# Reading an interface edit by edit: a nanobody on CcmA

The target is CcmA, a bacterial integral membrane protein involved in cell shape determination, here from *Sediminispirochaeta*. The binder is a nanobody, a single antibody domain that usually grips its target through three loops, CDR1, CDR2 and CDR3. Residues are numbered sequentially along each chain shown, not by an antibody scheme.

Target, CcmA: MARQQNKRKASATATTLGPQTVLKGILRFSDSLTIKGVFDGEIEASGHLVVEKGSRVKADIKVSSAVVSGSVTGNILAEEKLEMDSNGQVFGNVRTRRLRIADGVLFEGTCEMIKDPSGVDVFSTRGEKLKKTVTSV

Starting binder: QVQLVESGGGLVQPGRSLRLSCAASGYTLSNSRIAWYRQAPGKQRELVASITSILYTEYADSVKGRFTISRDNGKNTVYLQMNSLKPEDTAVYYCNVYYFDYWGQGTQVTVSS

Nothing here was measured in a laboratory: the structures are predicted, and each effect is called from how favorably the prediction model rates the interface.

The site on the target is mostly β-strand, and its surface is mixed. Acidic residues (E42, D60) sit near basic ones (K24, R28, K62, R95), with polar N75 and N93 and greasy I76 and V94 close by.

In the starting model, the binder's CDR1 supplies Y27, which hydrogen-bonds to target N75 and rests against N75 and N93. N31 lies against T73 and G74, and S32 hydrogen-bonds to D60 and N75. R33 forms a salt bridge with E42, sits near the like-charged R28, and hydrogen-bonds to D60 through its backbone. In CDR2, S53 hydrogen-bonds to the backbone of G41, while I54 covers K24 and G25. In CDR3, Y99 hydrogen-bonds to E42 and lies over E42, D60 and K62. F100 nestles among N75, I76, N93, V94 and R95, and its backbone hydrogen-bonds to R95.

Each mutant below is compared with the reference, meaning the best design so far. The starting binder is the first reference.

## 1. Y98K

This edit swaps a CDR3 tyrosine for lysine, trading an aromatic ring for a flexible positive charge. In the reference, Y98 has no lasting contact with the target.

In the Y98K mutant, the interaction with the target is predicted to be preserved, so the reference stays as it is. K98 finds no lasting partner either, which probably explains why so large a chemical change matters so little.

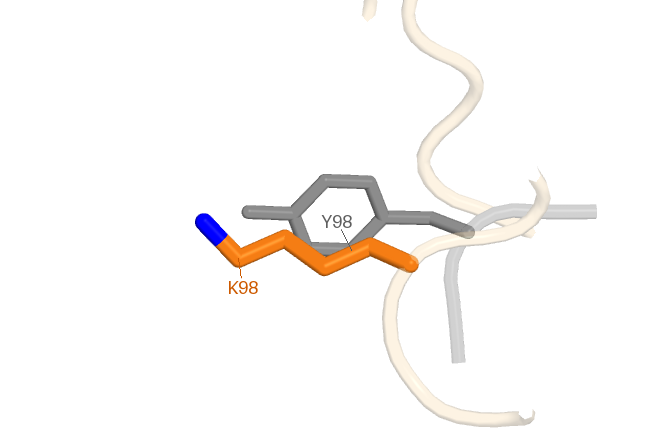
Close-up of Y98K, with the old side chain in gray and the new one in orange; no target residue, which would be blue, is close enough to be drawn. Here and below, any dashes link polar atoms that lie close in one sampled model; a bond that most other predictions lack is treated as absent in the text.

## 2. N31Y

Here a small polar CDR1 residue becomes a large aromatic one. N31 rests against target residues T73 and G74.

In our computational screen, N31Y is predicted to strengthen binding by a large margin, and the mutant becomes the new reference. Y31 still lies against T73 and G74, so its advantage may be the broader surface it offers them. The binder also shifts its pose, however, so the edit's effect is not purely local. Y99 adds a hydrogen bond to E44 and Y102 gains one to E112, while S32 loses its bond to D60 and S53 its bond to the G41 backbone.

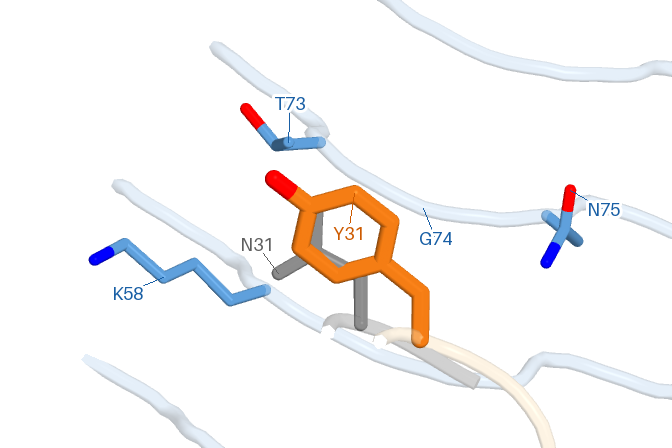
Close-up of N31Y with target residues K58, T73, G74 and N75.

## 3. F100T

This edit replaces a CDR3 phenylalanine with the smaller, more polar threonine. In the reference, F100 touches target residues N75, I76, L77, N93, V94 and R95, and its backbone hydrogen-bonds to R95.

The F100T change seems to hurt, and the predicted loss is large; the reference is kept. The model gives no trustworthy placement for this mutant, so there are no new contacts to read. A likely reason is that threonine is too small to replace the ring's broad contact.

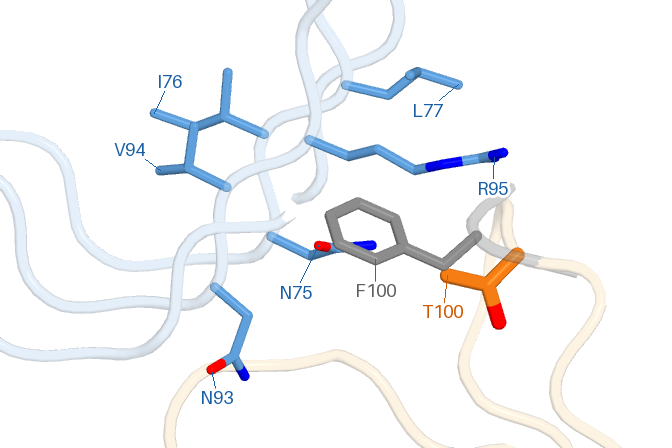
Close-up of F100T with target residues N75, I76, L77, N93, V94 and R95.

## 4. S32N

Serine becomes asparagine, a somewhat larger residue that is also polar and able to hydrogen-bond. In the reference, S32 in CDR1 hydrogen-bonds to target N75.

With the S32N mutant scored, the predicted verdict is detrimental, and heavily so. The reference does not change. Again the model cannot place the mutant reliably. Since both side chains can hydrogen-bond, polarity alone does not account for the result; the extra size may be what this spot resists.

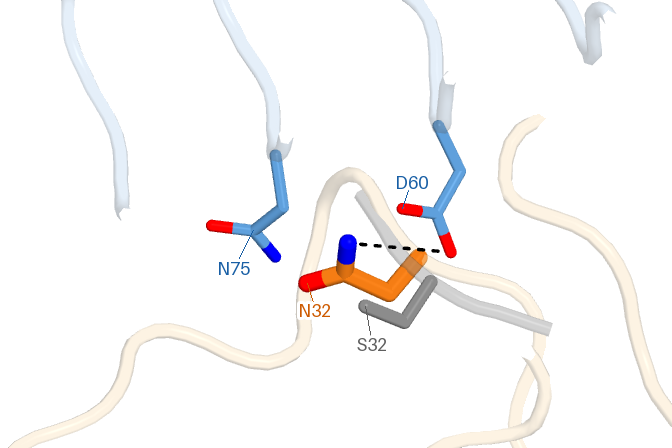
Close-up of S32N with target residues D60 and N75.

## 5. Y98K

The edit from the first trial returns, now on a reference that carries Y31 and sits in a shifted pose. Y98 still has no lasting contact with the target.

Against the target, the Y98K mutant is predicted to perform better than the reference, and it takes over that role. K98 now forms a salt bridge with target E44, although it also lies near the like-charged R28. The attraction to E44 plausibly outweighs that repulsion. The same edit made no such contact in the starting pose, a reminder that an edit's value depends on its background.

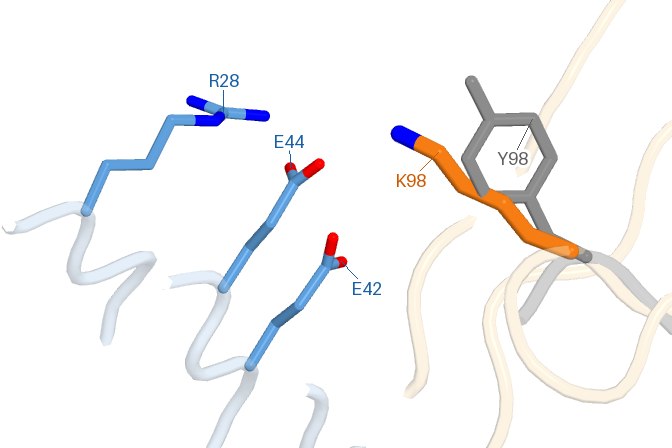
Close-up of Y98K with target residues R28, E42 and E44.

## 6. Y27G/Y31H/F100Y

Three aromatic positions change together. Y27 hydrogen-bonds to target N75 and rests on N75 and N93; Y31 lies against T73 and G74; F100 fills its place among N75, I76, L77, N93, V94 and R95, with a backbone hydrogen bond to R95.

For the binder carrying Y27G/Y31H/F100Y, association with the target is predicted to be strongly disfavored relative to the reference, which stays in place. The pose shifts. G27 touches nothing lastingly, and H31 moves over to K58 and A59. Y100 rests on D60, N75 and I76 and hydrogen-bonds to the backbones of I61, N75, I76 and L77, but loses its contacts with N93, V94 and R95.

Elsewhere, S32 bonds to D60, T52 reaches I26 and the S53 backbone bonds to E42, while R33 loses its backbone bond to D60 and I54 leaves D40 and G41. New hydrogen bonds evidently do not guarantee a better prediction, and this trial cannot divide the blame among its edits.

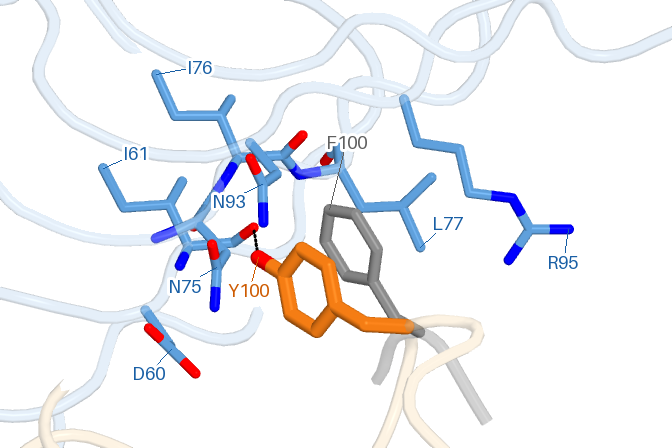
Close-up of F100Y, from the triple mutant, with target residues D60, I61, N75, I76, L77, N93 and R95.

## 7. Y31L/Y56S/Y102H

Three tyrosines are replaced, one in each CDR. Y31 covers target residues T73 and G74, Y56 rests on I26, and Y102 makes only glancing contact with R95 and E112.

In the Y31L/Y56S/Y102H mutant, the interaction with the target is predicted to be greatly weakened. The reference carries on. With no dependable placement, the new contacts cannot be described. All three edits remove a tyrosine's aromatic surface, which may contribute, but their separate effects remain unknown.

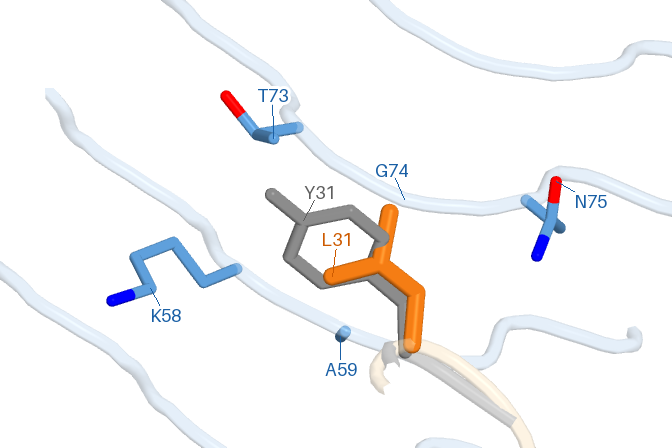
Close-up of Y31L, from the triple mutant, laid onto the earlier design's pose, with target residues K58, A59, T73, G74 and N75.

## 8. Y56E

A CDR2 tyrosine becomes a negatively charged glutamate. Y56 rests on target I26.

In our computational screen, Y56E is predicted to weaken binding, so the reference holds. E56 only grazes I26, and that thinner contact is one plausible cost. Other contacts change too: the binder's G26 gains a backbone hydrogen bond to target N93, and S32 gains one to D60, while R33 loses its backbone bond to D60 and I54 loses touch with G41.

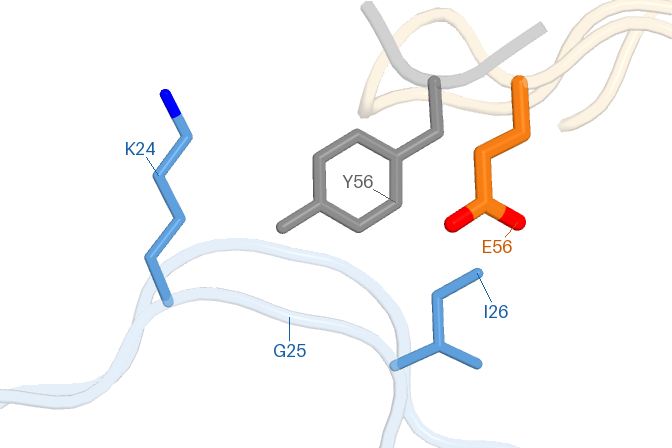
Close-up of Y56E with target residues K24, G25 and I26.

## 9. Y27E

This edit puts a negative charge in CDR1 where an aromatic ring had been. Y27 hydrogen-bonds to target N75 and lies against N75 and N93.

The Y27E change seems to hurt, with a large predicted loss, and the reference remains. E27 abandons both asparagines and has only a slight contact with T110. F100 also loses its backbone hydrogen bond to R95. Glutamate lacks the ring that covered N75 and N93, which probably accounts for part of the loss.

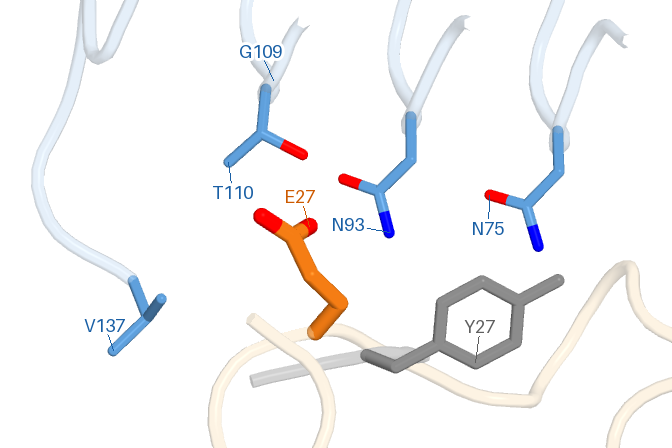
Close-up of Y27E with target residues N75, N93, G109, T110 and V137.

## 10. S32H/Y56I/Y99S

One edit falls in each CDR. S32 hydrogen-bonds to target N75, and Y56 rests on I26. Y99 hydrogen-bonds to E42 and E44 while lying over E42, E44, D60 and K62.

With the S32H/Y56I/Y99S mutant scored, the predicted verdict is strongly detrimental, and the reference is retained. The model offers no reliable placement. Serine at 99 is far smaller than tyrosine and would be expected to cover less of the charged patch, but the trial does not separate that effect from the other two edits.

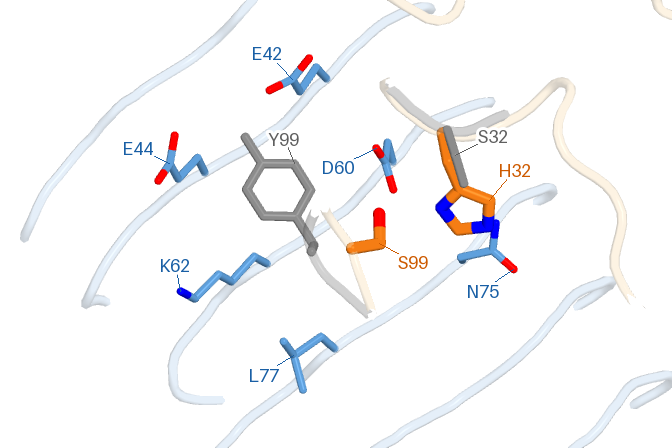
Close-up of S32H and Y99S, from the triple mutant, laid onto the earlier design's pose, with target residues E42, E44, D60, K62, N75 and L77.

## 11. T52D/Y56D/K98G

Two CDR2 residues become acidic, and a CDR3 lysine loses its side chain. T52 lightly touches target residues I26 and E42, Y56 rests on I26, and K98 holds its salt bridge with E44 near R28.

Against the target, the T52D/Y56D/K98G mutant is predicted to perform far worse than the reference, which is unchanged. In a shifted pose, D52 lies against I26 but close to the like-charged E42, D56 has no lasting contact, and the salt bridge at 98 is gone. S32 trades N75 for D60, Y31 reaches A59, and the S53 backbone bonds to E42, while R33 loses its backbone bond to D60 and I54 leaves D40. Less favorable charge pairing is a reasonable suspect, though the edits' shares cannot be separated.

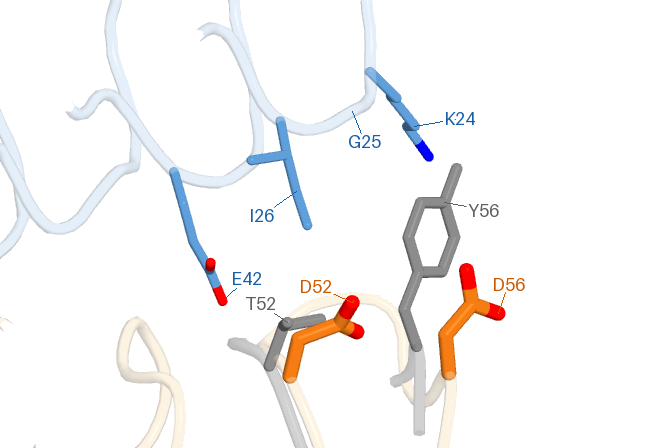
Close-up of T52D and Y56D, from the triple mutant, with target residues K24, G25, I26 and E42.

## 12. D101N

This CDR3 edit removes a negative charge while barely changing the side chain's size. D101 has no lasting contact with the target.

For the binder carrying D101N, association with the target is predicted to be on par with the reference, which is not replaced. N101 makes no lasting contact either, so the flat result fits a position that takes no direct part in the interface.

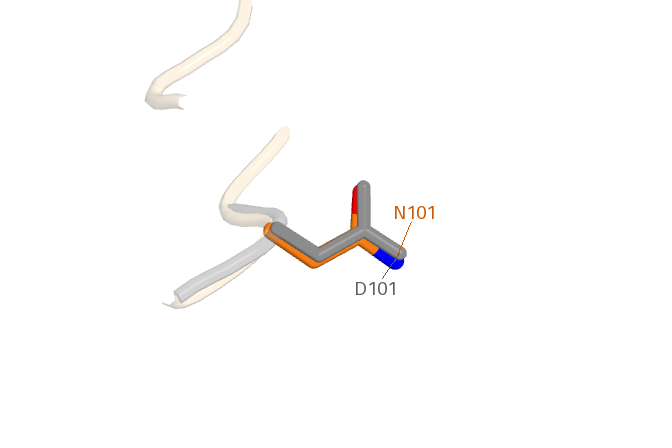
Close-up of D101N; no target residue is close enough to be drawn.

## 13. Y56D

Tyrosine 56, which rests on target I26, is now replaced by aspartate alone. Aspartate carries the same charge as glutamate on a shorter side chain.

In the Y56D mutant, the interaction with the target is predicted to be weakened, and the reference stands. D56 makes no lasting contact, probably because it is too short to replace the tyrosine's reach to I26. R33 comes to rest on E42 but loses its backbone bond to D60, and I54 leaves D40 and G41.

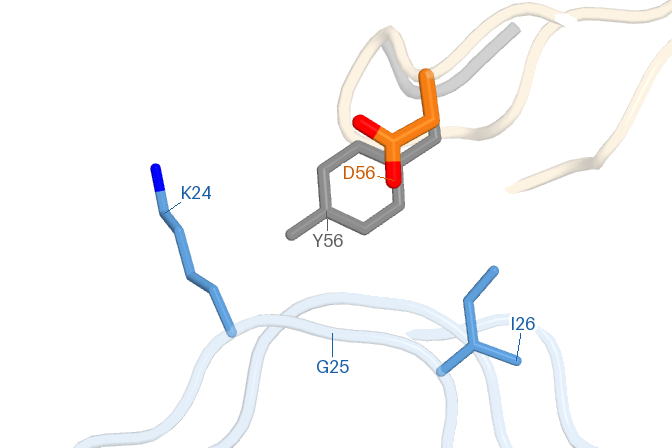
Close-up of Y56D with target residues K24, G25 and I26.

## 14. F100Y

This edit adds a single hydroxyl group to the ring of F100, which touches target residues N75, I76, L77, N93, V94 and R95 and bonds to R95 through its backbone.

In our computational screen, F100Y is predicted to weaken binding severely. The reference is kept, and the model cannot place the mutant dependably. The ring is still there, so the added polar group is the likely problem. On this evidence, F100Y alone is enough for a large predicted loss, whatever Y27G and Y31H added in the earlier triple mutant.

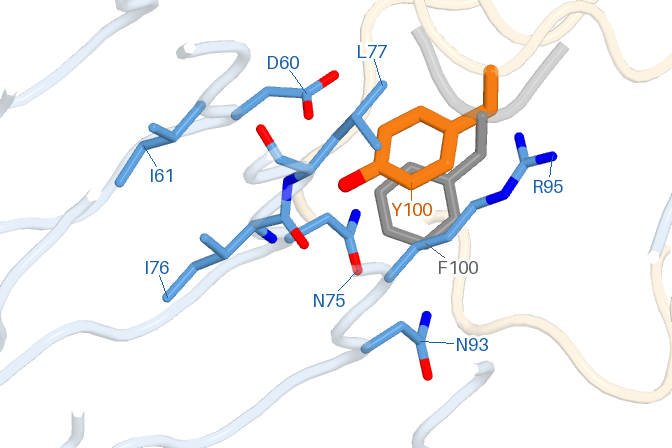
Close-up of F100Y with target residues D60, I61, N75, I76, L77, N93 and R95.

## 15. T52S/Y56E/D101N

Two familiar edits join a new one. T52 lightly touches target residues I26 and E42, Y56 rests on I26, and D101 has no lasting contact.

The T52S/Y56E/D101N change seems to help: binding is predicted to be stronger, and this mutant becomes the new reference. S52 keeps the light contacts of T52, and N101 still touches nothing lastingly. E56 now rests properly on I26. R33 also settles on E42 and I54 reaches I26, while Y27 gives up N93.

Alone, Y56E was predicted to hurt and D101N to do nothing. The gain may therefore come from T52S or from the combination, and no mutant here tells them apart.

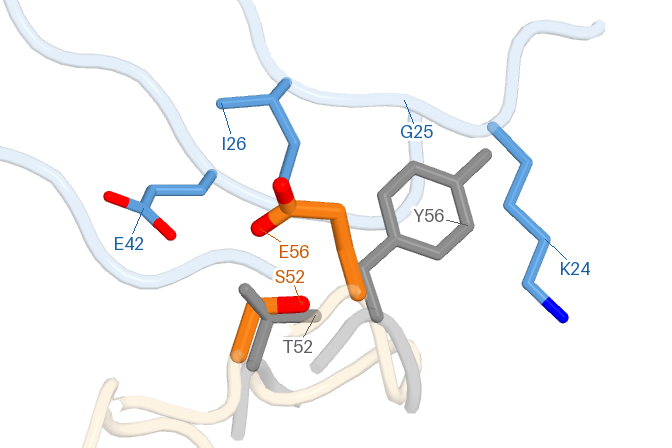
Close-up of T52S and Y56E, from the triple mutant, with target residues K24, G25, I26 and E42.

## 16. Y99H

Tyrosine becomes histidine, a smaller and more polar ring. Y99 hydrogen-bonds to target residues E42 and E44 and lies over E42, E44, D60 and K62.

With the Y99H mutant scored, the predicted verdict is detrimental, and the reference is unchanged. H99 hydrogen-bonds to D60 and rests on K62, but no longer engages E42 or E44, and R33 stops resting on E42. The smaller ring probably cannot span the whole patch.

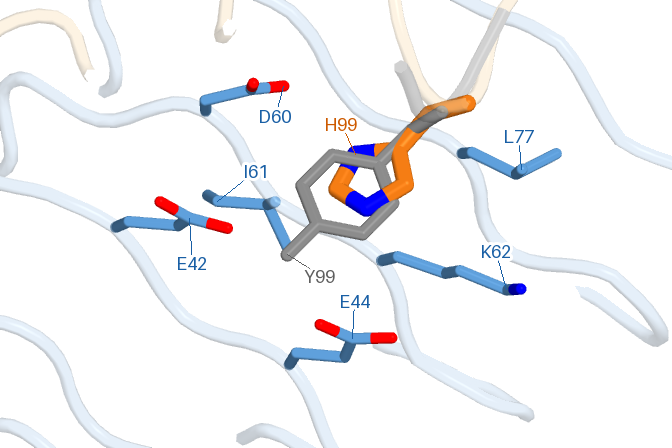
Close-up of Y99H with target residues E42, E44, D60, I61, K62 and L77.

## 17. Y31G

Glycine removes the whole side chain of Y31, which lies against target residues T73 and G74.

Against the target, the Y31G mutant is predicted to perform worse than the reference, so the reference stays. G31 has only slight contact with A59 and D60. With no side chain, it cannot supply the surface that tyrosine laid over T73 and G74.

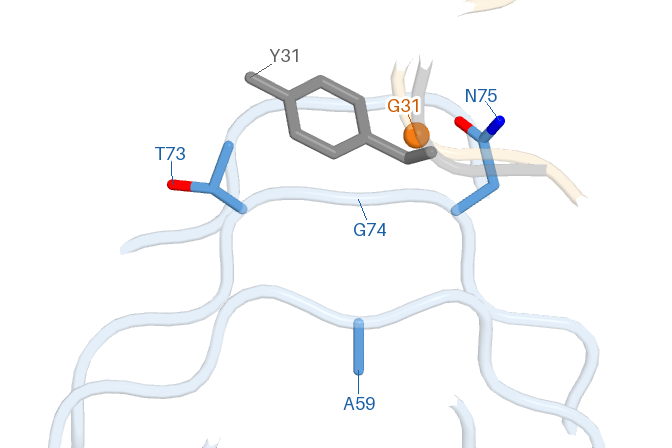
Close-up of Y31G with target residues A59, T73, G74 and N75.

## The final design

The best design overall is the T52S/Y56E/D101N mutant, which also carries N31Y and Y98K from earlier rounds. Its binding is predicted to be far stronger than that of the starting binder, and its modelled interface is confident.

Final binder: QVQLVESGGGLVQPGRSLRLSCAASGYTLSYSRIAWYRQAPGKQRELVASISSILETEYADSVKGRFTISRDNGKNTVYLQMNSLKPEDTAVYYCNVKYFNYWGQGTQVTVSS

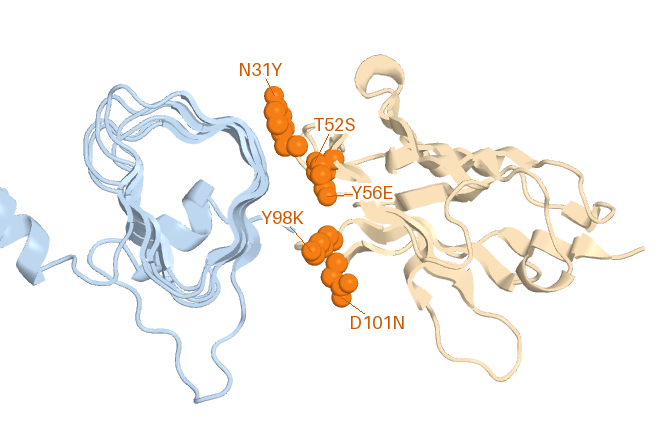
The whole final complex, with the target in pale blue, the binder in pale orange, and the side chains that differ from the start as orange spheres.

## What this target wants from a binder

The predictions favor a binder with aromatic residues at a few key places. Position 100 is the most exacting: it wants phenylalanine, since both threonine and tyrosine alone bring large predicted losses. Position 99 favors tyrosine, which can cover target residues E42, E44, D60 and K62 while hydrogen-bonding to the two glutamates; histidine does part of that job and is predicted to be worse.

In CDR1, tyrosine suits position 31, beside T73 and G74, better than asparagine or glycine. Tyrosine also suits position 27, near N75, where glutamate is strongly disfavored. Position 32 favors small, polar serine; asparagine is predicted to be much worse, and histidine appeared only in a losing combination.

Charge should be matched to the neighborhood. R33 pairs with E42 and K98 with E44, though R33 was never edited, and lysine at 98 helped only once the pose had shifted. An acid at position 52 would sit near E42 and is best avoided, although T52D was tested only alongside other edits. The small residues threonine and serine both appear in good designs there.

Position 56 depends on context. Aspartate and glutamate were each predicted to hurt alone, yet glutamate belongs to the final combination, where it rests on I26. I54 lies nearby against K24, G25, I26, D40 and G41, and seems worth keeping, though it too was never tested. Position 101 touches nothing lastingly, and a change there is predicted to matter little by itself.